Substitutions in a nanobody designed against a Nitrosotalea GIY-YIG domain-containing protein

Target, a GIY-YIG domain-containing protein from Nitrosotalea: MSYSDWMPFNKENIGKVPIKAGVYFLGSEHETTYIGASNNIHERLEEHMNSTDVCIKGTVSFCYHETLFPEAEEEKQLTAFQYEHGRLPKCNKSK

Starting nanobody binder, numbered sequentially along the chain: QVQLVESGGGLVQPGRSLRLSCAASGYNLRFYRMAWYRQAPGKQRELVASIFNSFFIKYADSVKGRFTISRDNGKNTVYLQMNSLKPEDTAVYYCNVGRNSYWGQGTQVTVSS

Here is the predicted structure of the unmutated complex.
């Protein structure tokens, strides 16, 4: 139903994320930079915390939403972002 | 259809306050940077304030300390609290989302000198 609030991207806050399916949003100081989906959003956010991808390493905040249909919700959110911005989030552009 | 509706403008004396609202329909503001711009007659539109989330907020130098941008995700609305208004704040105020994808119709703020 509701999305989490945005929170600082750090180990403490990622520790509060449920081991559940869902979508998540990574952000810089200025915008959402990555939208992703996983059957285990807790584990996926930990992976991003340890990422060597230069774009992902710029992440300073995140939020998430639990859903039983993470891939469909991810597609919906990426489509909406592209409609509003004329592009994908900058860290999704490599796909 | 996505719509942005500004409200809260008016005629006020210098030193008084106004609160502008930008209500959105058609999409969820939570995930987007929102901004307030203003345009005085004969001048270019200028950025006043922007908010991505509660941690990342920017203000024009001319309004720092006087204006506060905020967001109520439950109401899908962004606010601009304008305190200590000055005649130079007189303008039409617009809200905007994304990379110039959507603009509201604007709300007039007039501060009498």
């Amino acid at each position: 139903m509701s999305y989490s609030d945005w929170m600082p991207f750090n180990k403490e806050n990622i520790g509060k994320v449920p081991i559940k399916a869902g979508v998540y949003f990574l952000g810089s100081e200025h915008e959402t930079t990555y939208i992703g989906a996983s059957n285990n959003i807790h584990e996926r956010l930990e992976e991003h915390m340890n990422s060597t991808d230069v774009c992902i390493k710029g992440t300073v905040s995140f939020c998430y939403h639990e859903t039983l249909f993470p891939e469909a919700e991810e597609e919906k959110q990426l489509t909406a972002f592209q409609y509003e911005h004329g592009r994908l989030p900058k860290c999704n552009k490599s796909k | 259809q996505v719509q942005l509706v500004e409200s809260g403008g008016g005629l006020v004396q210098p030193g008084r306050s106004l609160r502008l609202s930008c209500a959105a329909s058609g999409y969820n503001l939570r995930f987007y940077r929102m901004a307030w711009y203003r345009q005085a007659p004969g001048k270019q539109r200028e950025l006043v304030a922007s908010i991505f989330n509660s941690f990342f907020i920017k203000y024009a130098d001319s309004v720092k300390g006087r204006f506060t941008i905020s967001r109520d995700n439950g109401k899908n609305t962004v606010y601009l609290q304008m305190n200590s208004l000055k005649p130079e704040d007189t303008a039409v105020y617009y809200c905007n989302v994304g990379r110039n994808s959507y603009w509201g119709q604007g709300t007039q703020v007039t501060v009498s000198s």

All structures and changes in binding were computed predictions, not measurements.

Round 1. F31Y added a hydroxyl to binder Phe31 in CDR1, which lay against target Tyr3, Phe25 and Cys63 and made a backbone hydrogen bond to Thr32. For the binder in complex with the target, this was predicted to enhance affinity, and the variant became the current lead. Tyr31 kept those contacts and also reached target Gln77, while binder Arg99 came to rest on target His85. The polar tip of tyrosine may have suited the glutamine bordering this largely hydrophobic patch.

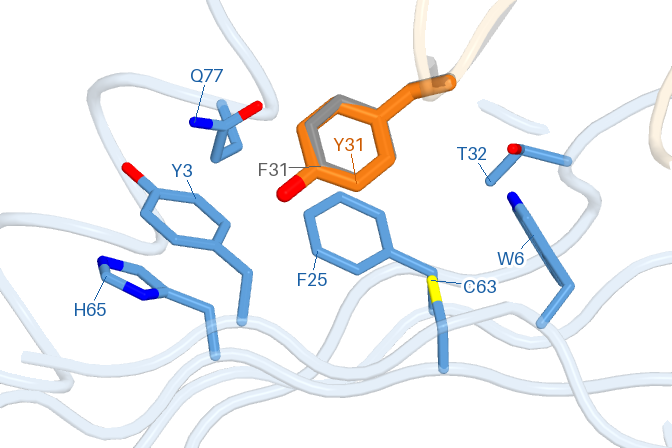
F31Y near target Tyr3, Phe25, Cys63 and Gln77, with the old side chain in gray, the new one in orange and target residues in blue. Only one of the repeated predictions is pictured each time, with dashes for its possible hydrogen bonds; the discussion ignores those that don't recur across predictions.

Round 2. F52N replaced binder Phe52 in CDR2, whose ring contacted target Trp6, Gly27, His30, Glu31 and Thr32. The predicted hold on the target was far looser, and the lead was kept. The variant could not be placed reliably on the target. A small polar amide probably could not cover the surface that the ring had buried.

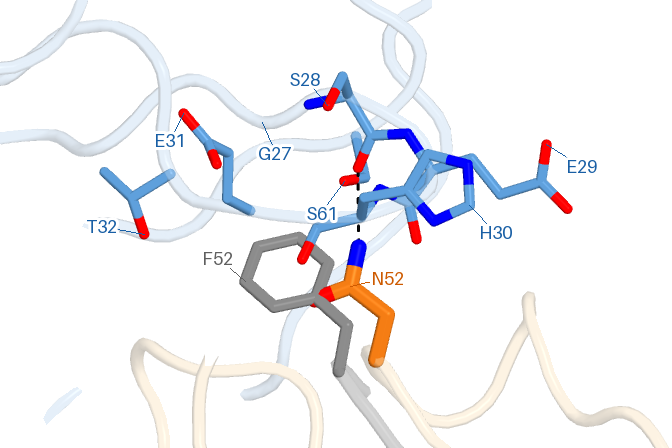
F52N with target Gly27, His30, Glu31 and Thr32.

Round 3. Y31L changed binder Tyr31, which touched target Tyr3, Phe25, Cys63, Gln77 and Thr32, and K58R changed CDR2 Lys58, which grazed target His30. In this binder, the pair boosted predicted binding, and both were carried forward. Leu31 retained Tyr3, Phe25 and the backbone bond to Thr32 but gave up Cys63 and Gln77; Arg58 remained peripheral. Binder Arg30 gained a hydrogen bond to the target Tyr3 backbone, and binder Arg99 left His85. An aliphatic side chain was evidently tolerated at position 31, but neither substitution could be credited alone.

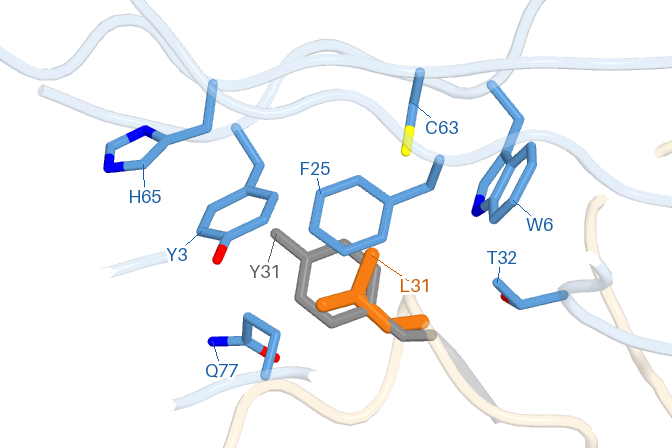
Y31L with target Tyr3, Phe25, Thr32, Cys63 and Gln77.

Round 4. V97A and G98E altered binder CDR3, where Val97 brushed target Glu84 and Gly98 brushed target His85. The pair was predicted to be affinity-reducing and was not retained. Ala97 had no lasting contact, and Glu98 lay close to target Glu31. Repulsion between the two carboxylates may have contributed, despite new hydrogen bonds from binder Arg33 to the backbone of target Glu29 and His30.

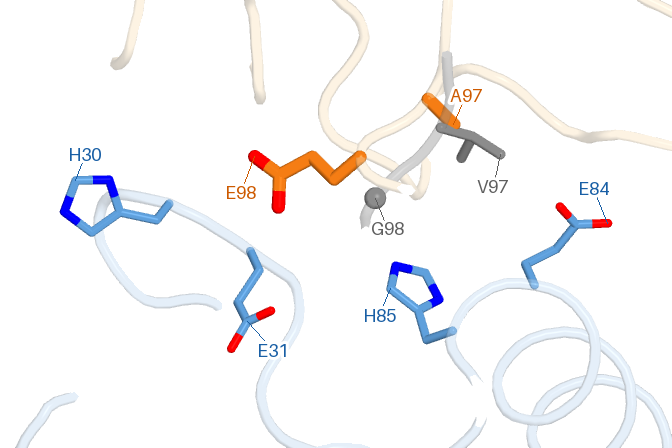
G98E and V97A with target Glu31, Glu84 and His85.

Round 5. R30L, Y32F and F55I changed three interface residues of the binder. Arg30 leaned on target Tyr3, formed a salt bridge with Asp5 and made hydrogen bonds involving Tyr3, Ser4 and Trp6. Tyr32 lay on target Phe81, Glu84 and His85 and bonded to the Phe81 backbone, while Phe55 covered target Trp6, Met7 and Pro8. The triple variant was predicted to reduce affinity greatly, so the lead stood. No dependable binding geometry emerged. Losing a charge, a hydroxyl and a ring together probably weakened several anchors, in unknown proportions.

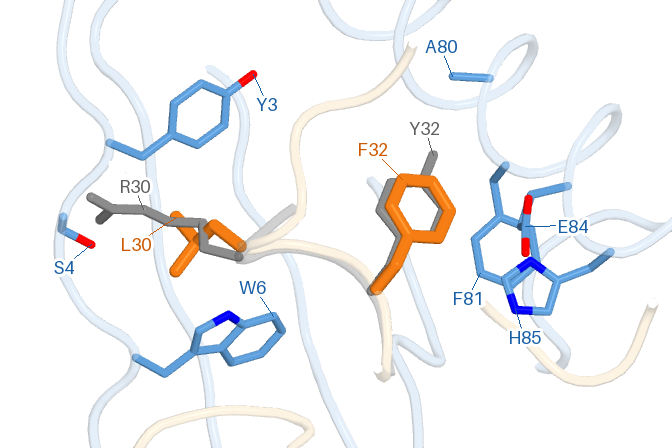
Y32F and R30L with target Tyr3, Ser4, Trp6, Phe81, Glu84 and His85.

Round 6. S54K replaced binder Ser54 in CDR2, which had no regular target partner. R99G removed the side chain of CDR3 Arg99, which formed a salt bridge with target Glu31 but also sat near target Arg87. The modelled hold became tighter, and this variant became the current lead. Lys54 only skimmed target Trp6, Gly99 made no persistent contact, and binder Arg33 gained a hydrogen bond to the target His30 backbone. Relief of repulsion from Arg87 may have outweighed the lost salt bridge, although the two substitutions were not separated.

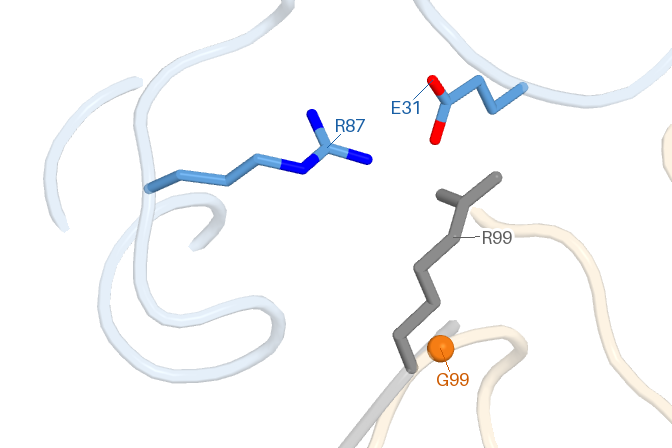
R99G with target Glu31 and Arg87.

Round 7. L29F enlarged binder Leu29 in CDR1, and R58K restored lysine in CDR2; neither outgoing residue touched the target consistently. Together they sharply reduced predicted binding and were discarded. Phe29 also stayed off the target, while Lys58 rested on target His30. Binder Asn28 and Phe52 gained contacts with target Gln77 and Glu29, respectively, but binder Arg30 lost its Asp5 salt bridge and its bonds to the Tyr3 and Ser4 backbone. The bulkier residue may have reshaped CDR1, though the contacts did not establish a cause.

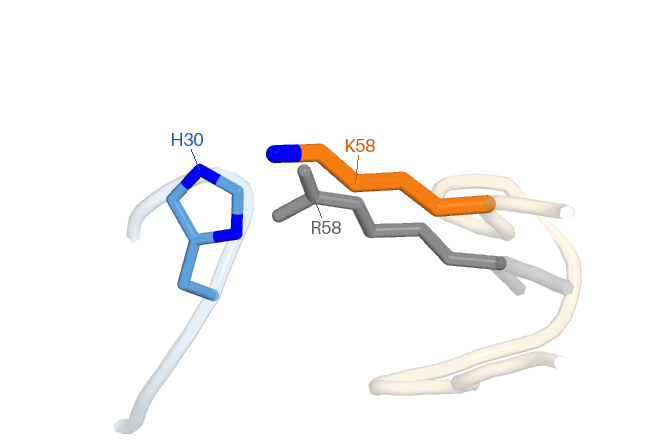
R58K with target His30.

Round 8. N28D, R33Y and F52Y were introduced together. Binder Asn28 lightly touched target Tyr3, Arg33 lay against target His30 and bonded to its backbone, and Phe52 spanned target Trp6, Gly27 and His30 to Thr32. The set was predicted to be strongly affinity-reducing, leaving the lead unchanged. Its position on the target was uncertain. Removing a positive charge and adding a negative one may have been unfavorable at this acidic surface, and a hydroxyl at position 52 may have lacked room.

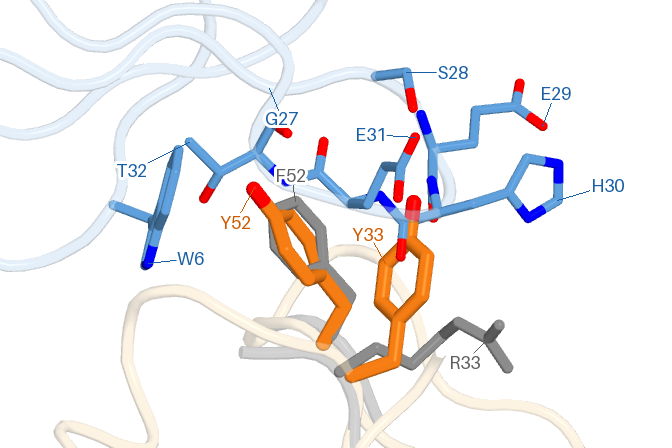
F52Y and R33Y, laid onto the earlier design's pose, with target Trp6, Gly27 and Glu29 to Thr32.

Round 9. N53L and F56K changed binder CDR2. Asn53 touched target Trp6 and hydrogen-bonded to Ser61, and Phe56 lay against target Glu29 and Val60. For the complex, the pair was predicted to lower affinity substantially and was rejected. No convincing complex was obtained. Leucine could not supply the side-chain hydrogen bonding of asparagine, and lysine was probably a poor cover for Val60, even with an acidic residue nearby; either could have been responsible.

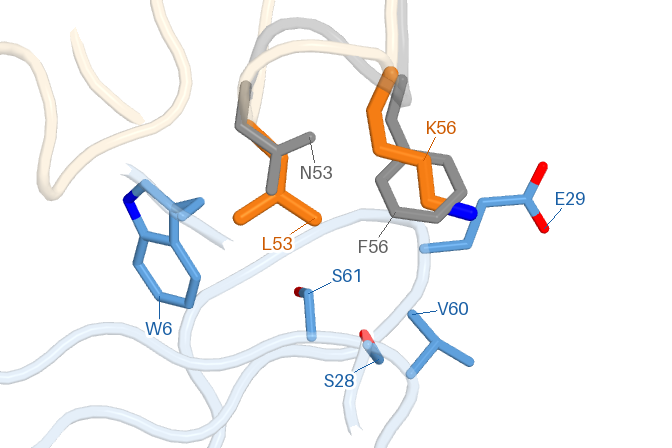
F56K and N53L with target Trp6, Glu29, Val60 and Ser61.

Round 10. Y32F removed only the hydroxyl of binder Tyr32, which sat on the target's helical residues Phe81, Glu84 and His85. The computed hold was looser, and tyrosine was kept. Phe32 touched the same three residues. Binder Tyr27 gained contact with target Glu84, and binder Arg33 lost its bond to His30. The hydroxyl appeared to matter, perhaps through the bond to the Phe81 backbone seen in an earlier lead, although that bond was not evident in the current one.

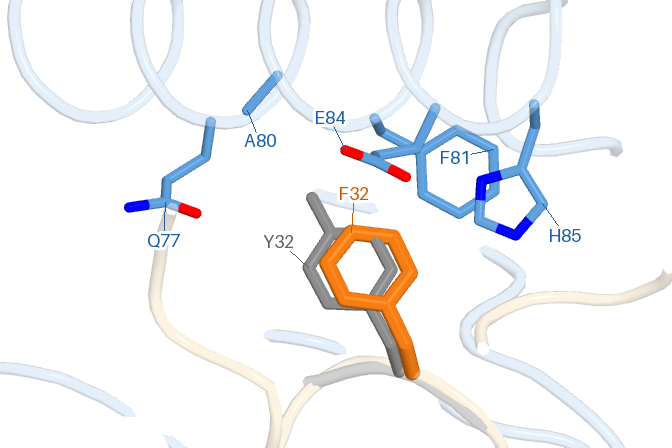
Y32F with target Phe81, Glu84 and His85.

Round 11. Y32S put a small hydroxyl-bearing residue in place of the same binder tyrosine on target Phe81, Glu84 and His85. In this binder, it reduced predicted binding and was not adopted. Ser32 lost Phe81 and scarcely reached the other two. Binder Tyr27 again met Glu84, but binder Arg30 lost its bonds to target Tyr3 and Ser4, and binder Asn100 lost its bond to Glu84. With round 10, this suggested that the site favored ring and hydroxyl together.

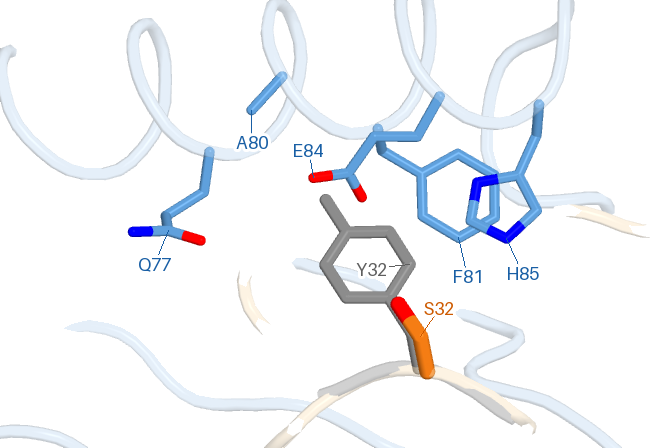
Y32S with target Phe81, Glu84 and His85.

Round 12. Y32M replaced binder Tyr32 on that target helix, and K54T replaced binder Lys54 at the edge of target Trp6. The prediction classed the pair as strongly affinity-reducing, and the lead stayed. Met32 retained only Glu84, Thr54 had no stable contact, and binder Arg30 and Asn100 lost the same bonds as in round 11. A flexible chain probably substituted poorly for the flat ring, though K54T may have shared the cost.

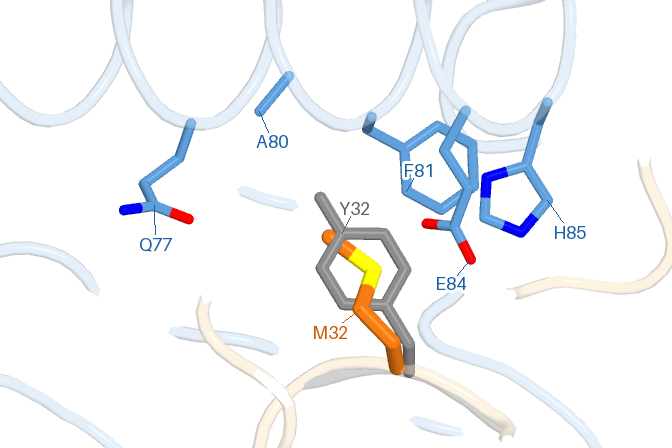
Y32M with target Phe81, Glu84 and His85.

Round 13. F56M changed binder Phe56, which contacted target Glu29 and Val60, and V97F enlarged binder Val97, which just reached target Glu84. The double variant was expected to have much lower affinity and was set aside. Its binding mode was unresolved. As in round 9, a ring at position 56 had been lost, but crowding by Phe97 was also a plausible cause.

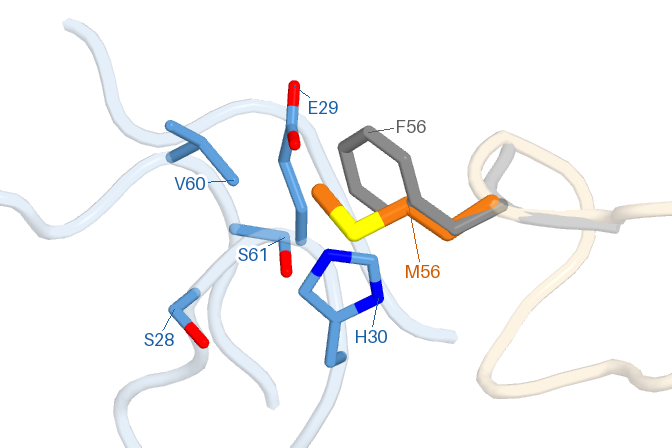
F56M with target Glu29 and Val60.

Round 14. L31F and Y32F placed phenylalanines at two binder CDR1 positions. Leu31 contacted target Tyr3, Phe25 and Thr32, and Tyr32 contacted target Phe81, Glu84 and His85. The predicted hold was much looser, so neither was kept. Both rings preserved those contacts, Phe31 added target Cys63, and binder Tyr27 met Glu84, while binder Arg30 lost its bond to Tyr3. The decline exceeded that of Y32F alone, suggesting that Phe31 added to the penalty despite its extra contact.

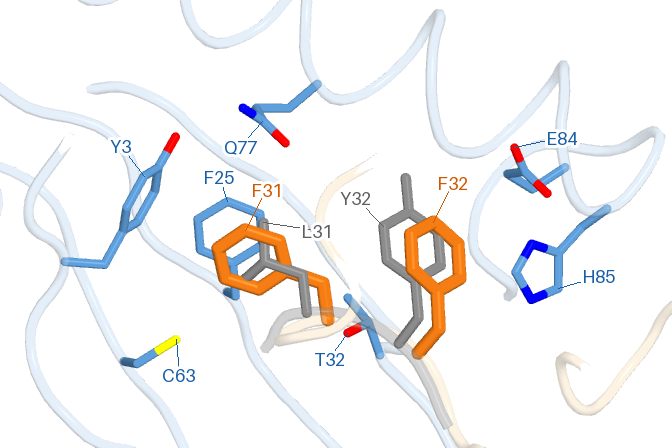
L31F and Y32F with target Tyr3, Phe25, Cys63, Glu84 and His85.

Round 15. R30W replaced binder Arg30, which engaged target Tyr3 through Trp6, including the Asp5 salt bridge. N100H replaced CDR3 Asn100, which hydrogen-bonded to target Glu84. The pair markedly reduced modelled binding and was dropped. Trp30 lay against target Tyr3, Trp6 and Cys63 without the polar bonds, His100 only grazed Glu84 and His85, and binder Arg33 lost its bond to His30. Aromatic packing apparently did not compensate for the polar interactions lost across these sites.

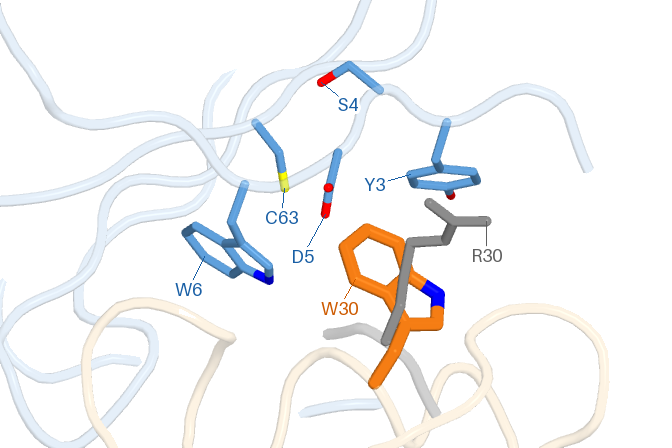
R30W with target Tyr3, Ser4, Asp5, Trp6 and Cys63.

Round 16. N28T changed binder Asn28 in CDR1, which had marginal contact with target Tyr3. It was predicted to be about affinity-neutral, and the lead was retained. Thr28 made fuller contact with Tyr3, but this peripheral packing seemed to contribute little.

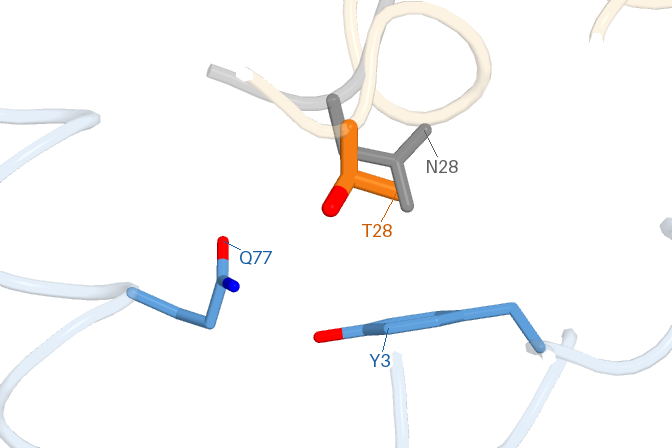
N28T with target Tyr3 and Gln77.

Round 17. R33G, F52Y and V97E altered binder Arg33 at target His30, Phe52 between target Trp6 and the His30 to Thr32 loop, and Val97 beside target Glu84. For the complex, the combination was predicted to cut affinity sharply, and it was not carried forward. No reliable placement was found. As in round 8, the variant lacked Arg33, carried Tyr52 and added an acid, so unfavorable charge could not be distinguished from poor fit.

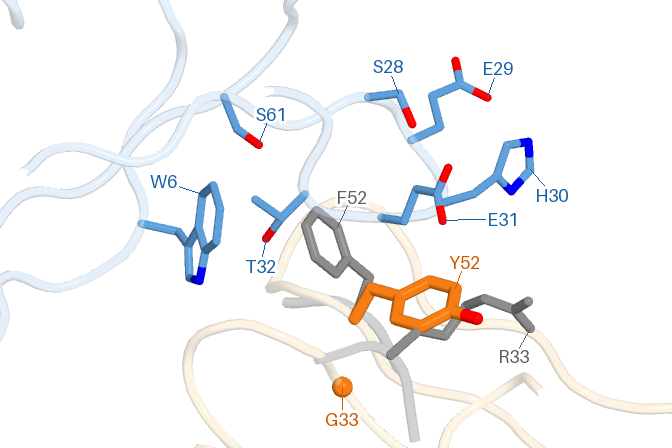
F52Y and R33G, laid onto the earlier design's pose, with target Trp6 and Glu29 to Thr32.

Round 18. N28T, L29I and L31Y changed binder CDR1. Asn28 brushed target Tyr3, Leu29 had no steady partner, and Leu31 contacted target Tyr3, Phe25 and Thr32. The predicted hold was tighter, and the variant became the current lead. Tyr31 kept Phe25 and the backbone bond to Thr32, exchanging Tyr3 for Cys63 and Gln77. Thr28 and Ile29 made no lasting contacts. Binder Arg30 lost its Asp5 salt bridge and its bonds to Tyr3 and Ser4, so these were apparently dispensable here. Since N28T alone was about neutral, the gain probably involved L29I, L31Y or the combination.

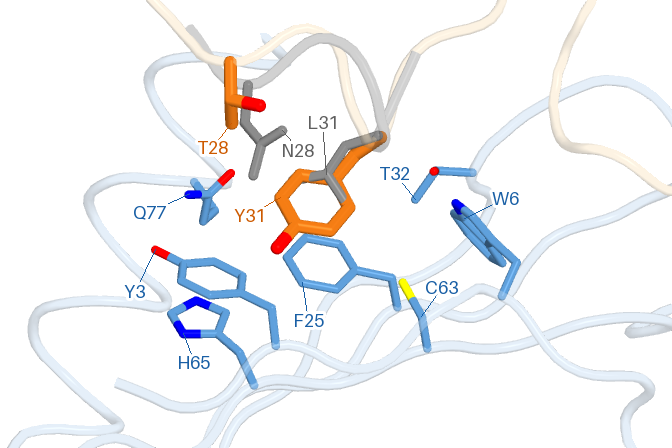
L31Y and N28T with target Tyr3, Phe25, Thr32, Cys63 and Gln77.

The round 18 variant was the best design overall, differing from the start by N28T, L29I, F31Y, S54K, K58R and R99G. It was predicted to bind far better than the starting nanobody, with moderate confidence in the modelled interface.

Final binder: QVQLVESGGGLVQPGRSLRLSCAASGYTIRYYRMAWYRQAPGKQRELVASIFNKFFIRYADSVKGRFTISRDNGKNTVYLQMNSLKPEDTAVYYCNVGGNSYWGQGTQVTVSS

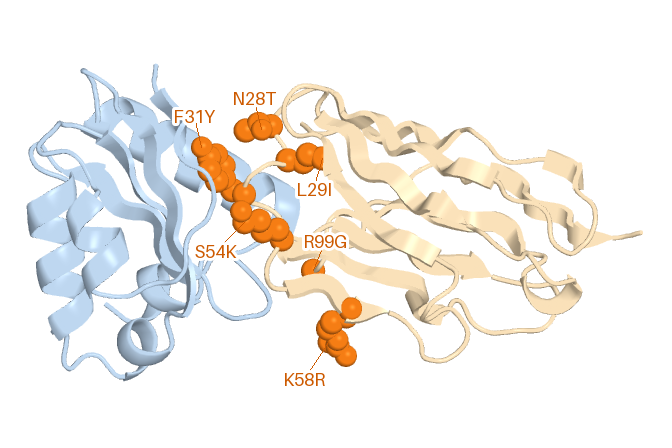
The final complex, with the target in pale blue, the binder in pale orange and side chains that differ from the start as orange spheres.

Overall, the predictions favored an aromatic-rich CDR1 and CDR2. The clearest evidence supported binder Phe52 against target Trp6 and the His30 to Thr32 loop, and Tyr32, with both ring and hydroxyl, against target Phe81, Glu84 and His85. At binder position 31, tyrosine or leucine against target Phe25 fared better than phenylalanine, with the choice between them unresolved. Combined substitutions gave weaker support for keeping binder Arg30 at target Tyr3 and Trp6, Arg33 near His30, Asn53 at Ser61, Phe55 on Met7 and Pro8, Phe56 on Val60, and Asn100 at Glu84. The predictions disfavored shrinking the rings at positions 32 and 52 and, less certainly, adding bulk at position 29 or placing like charges near target Glu31, Glu84 or Arg87.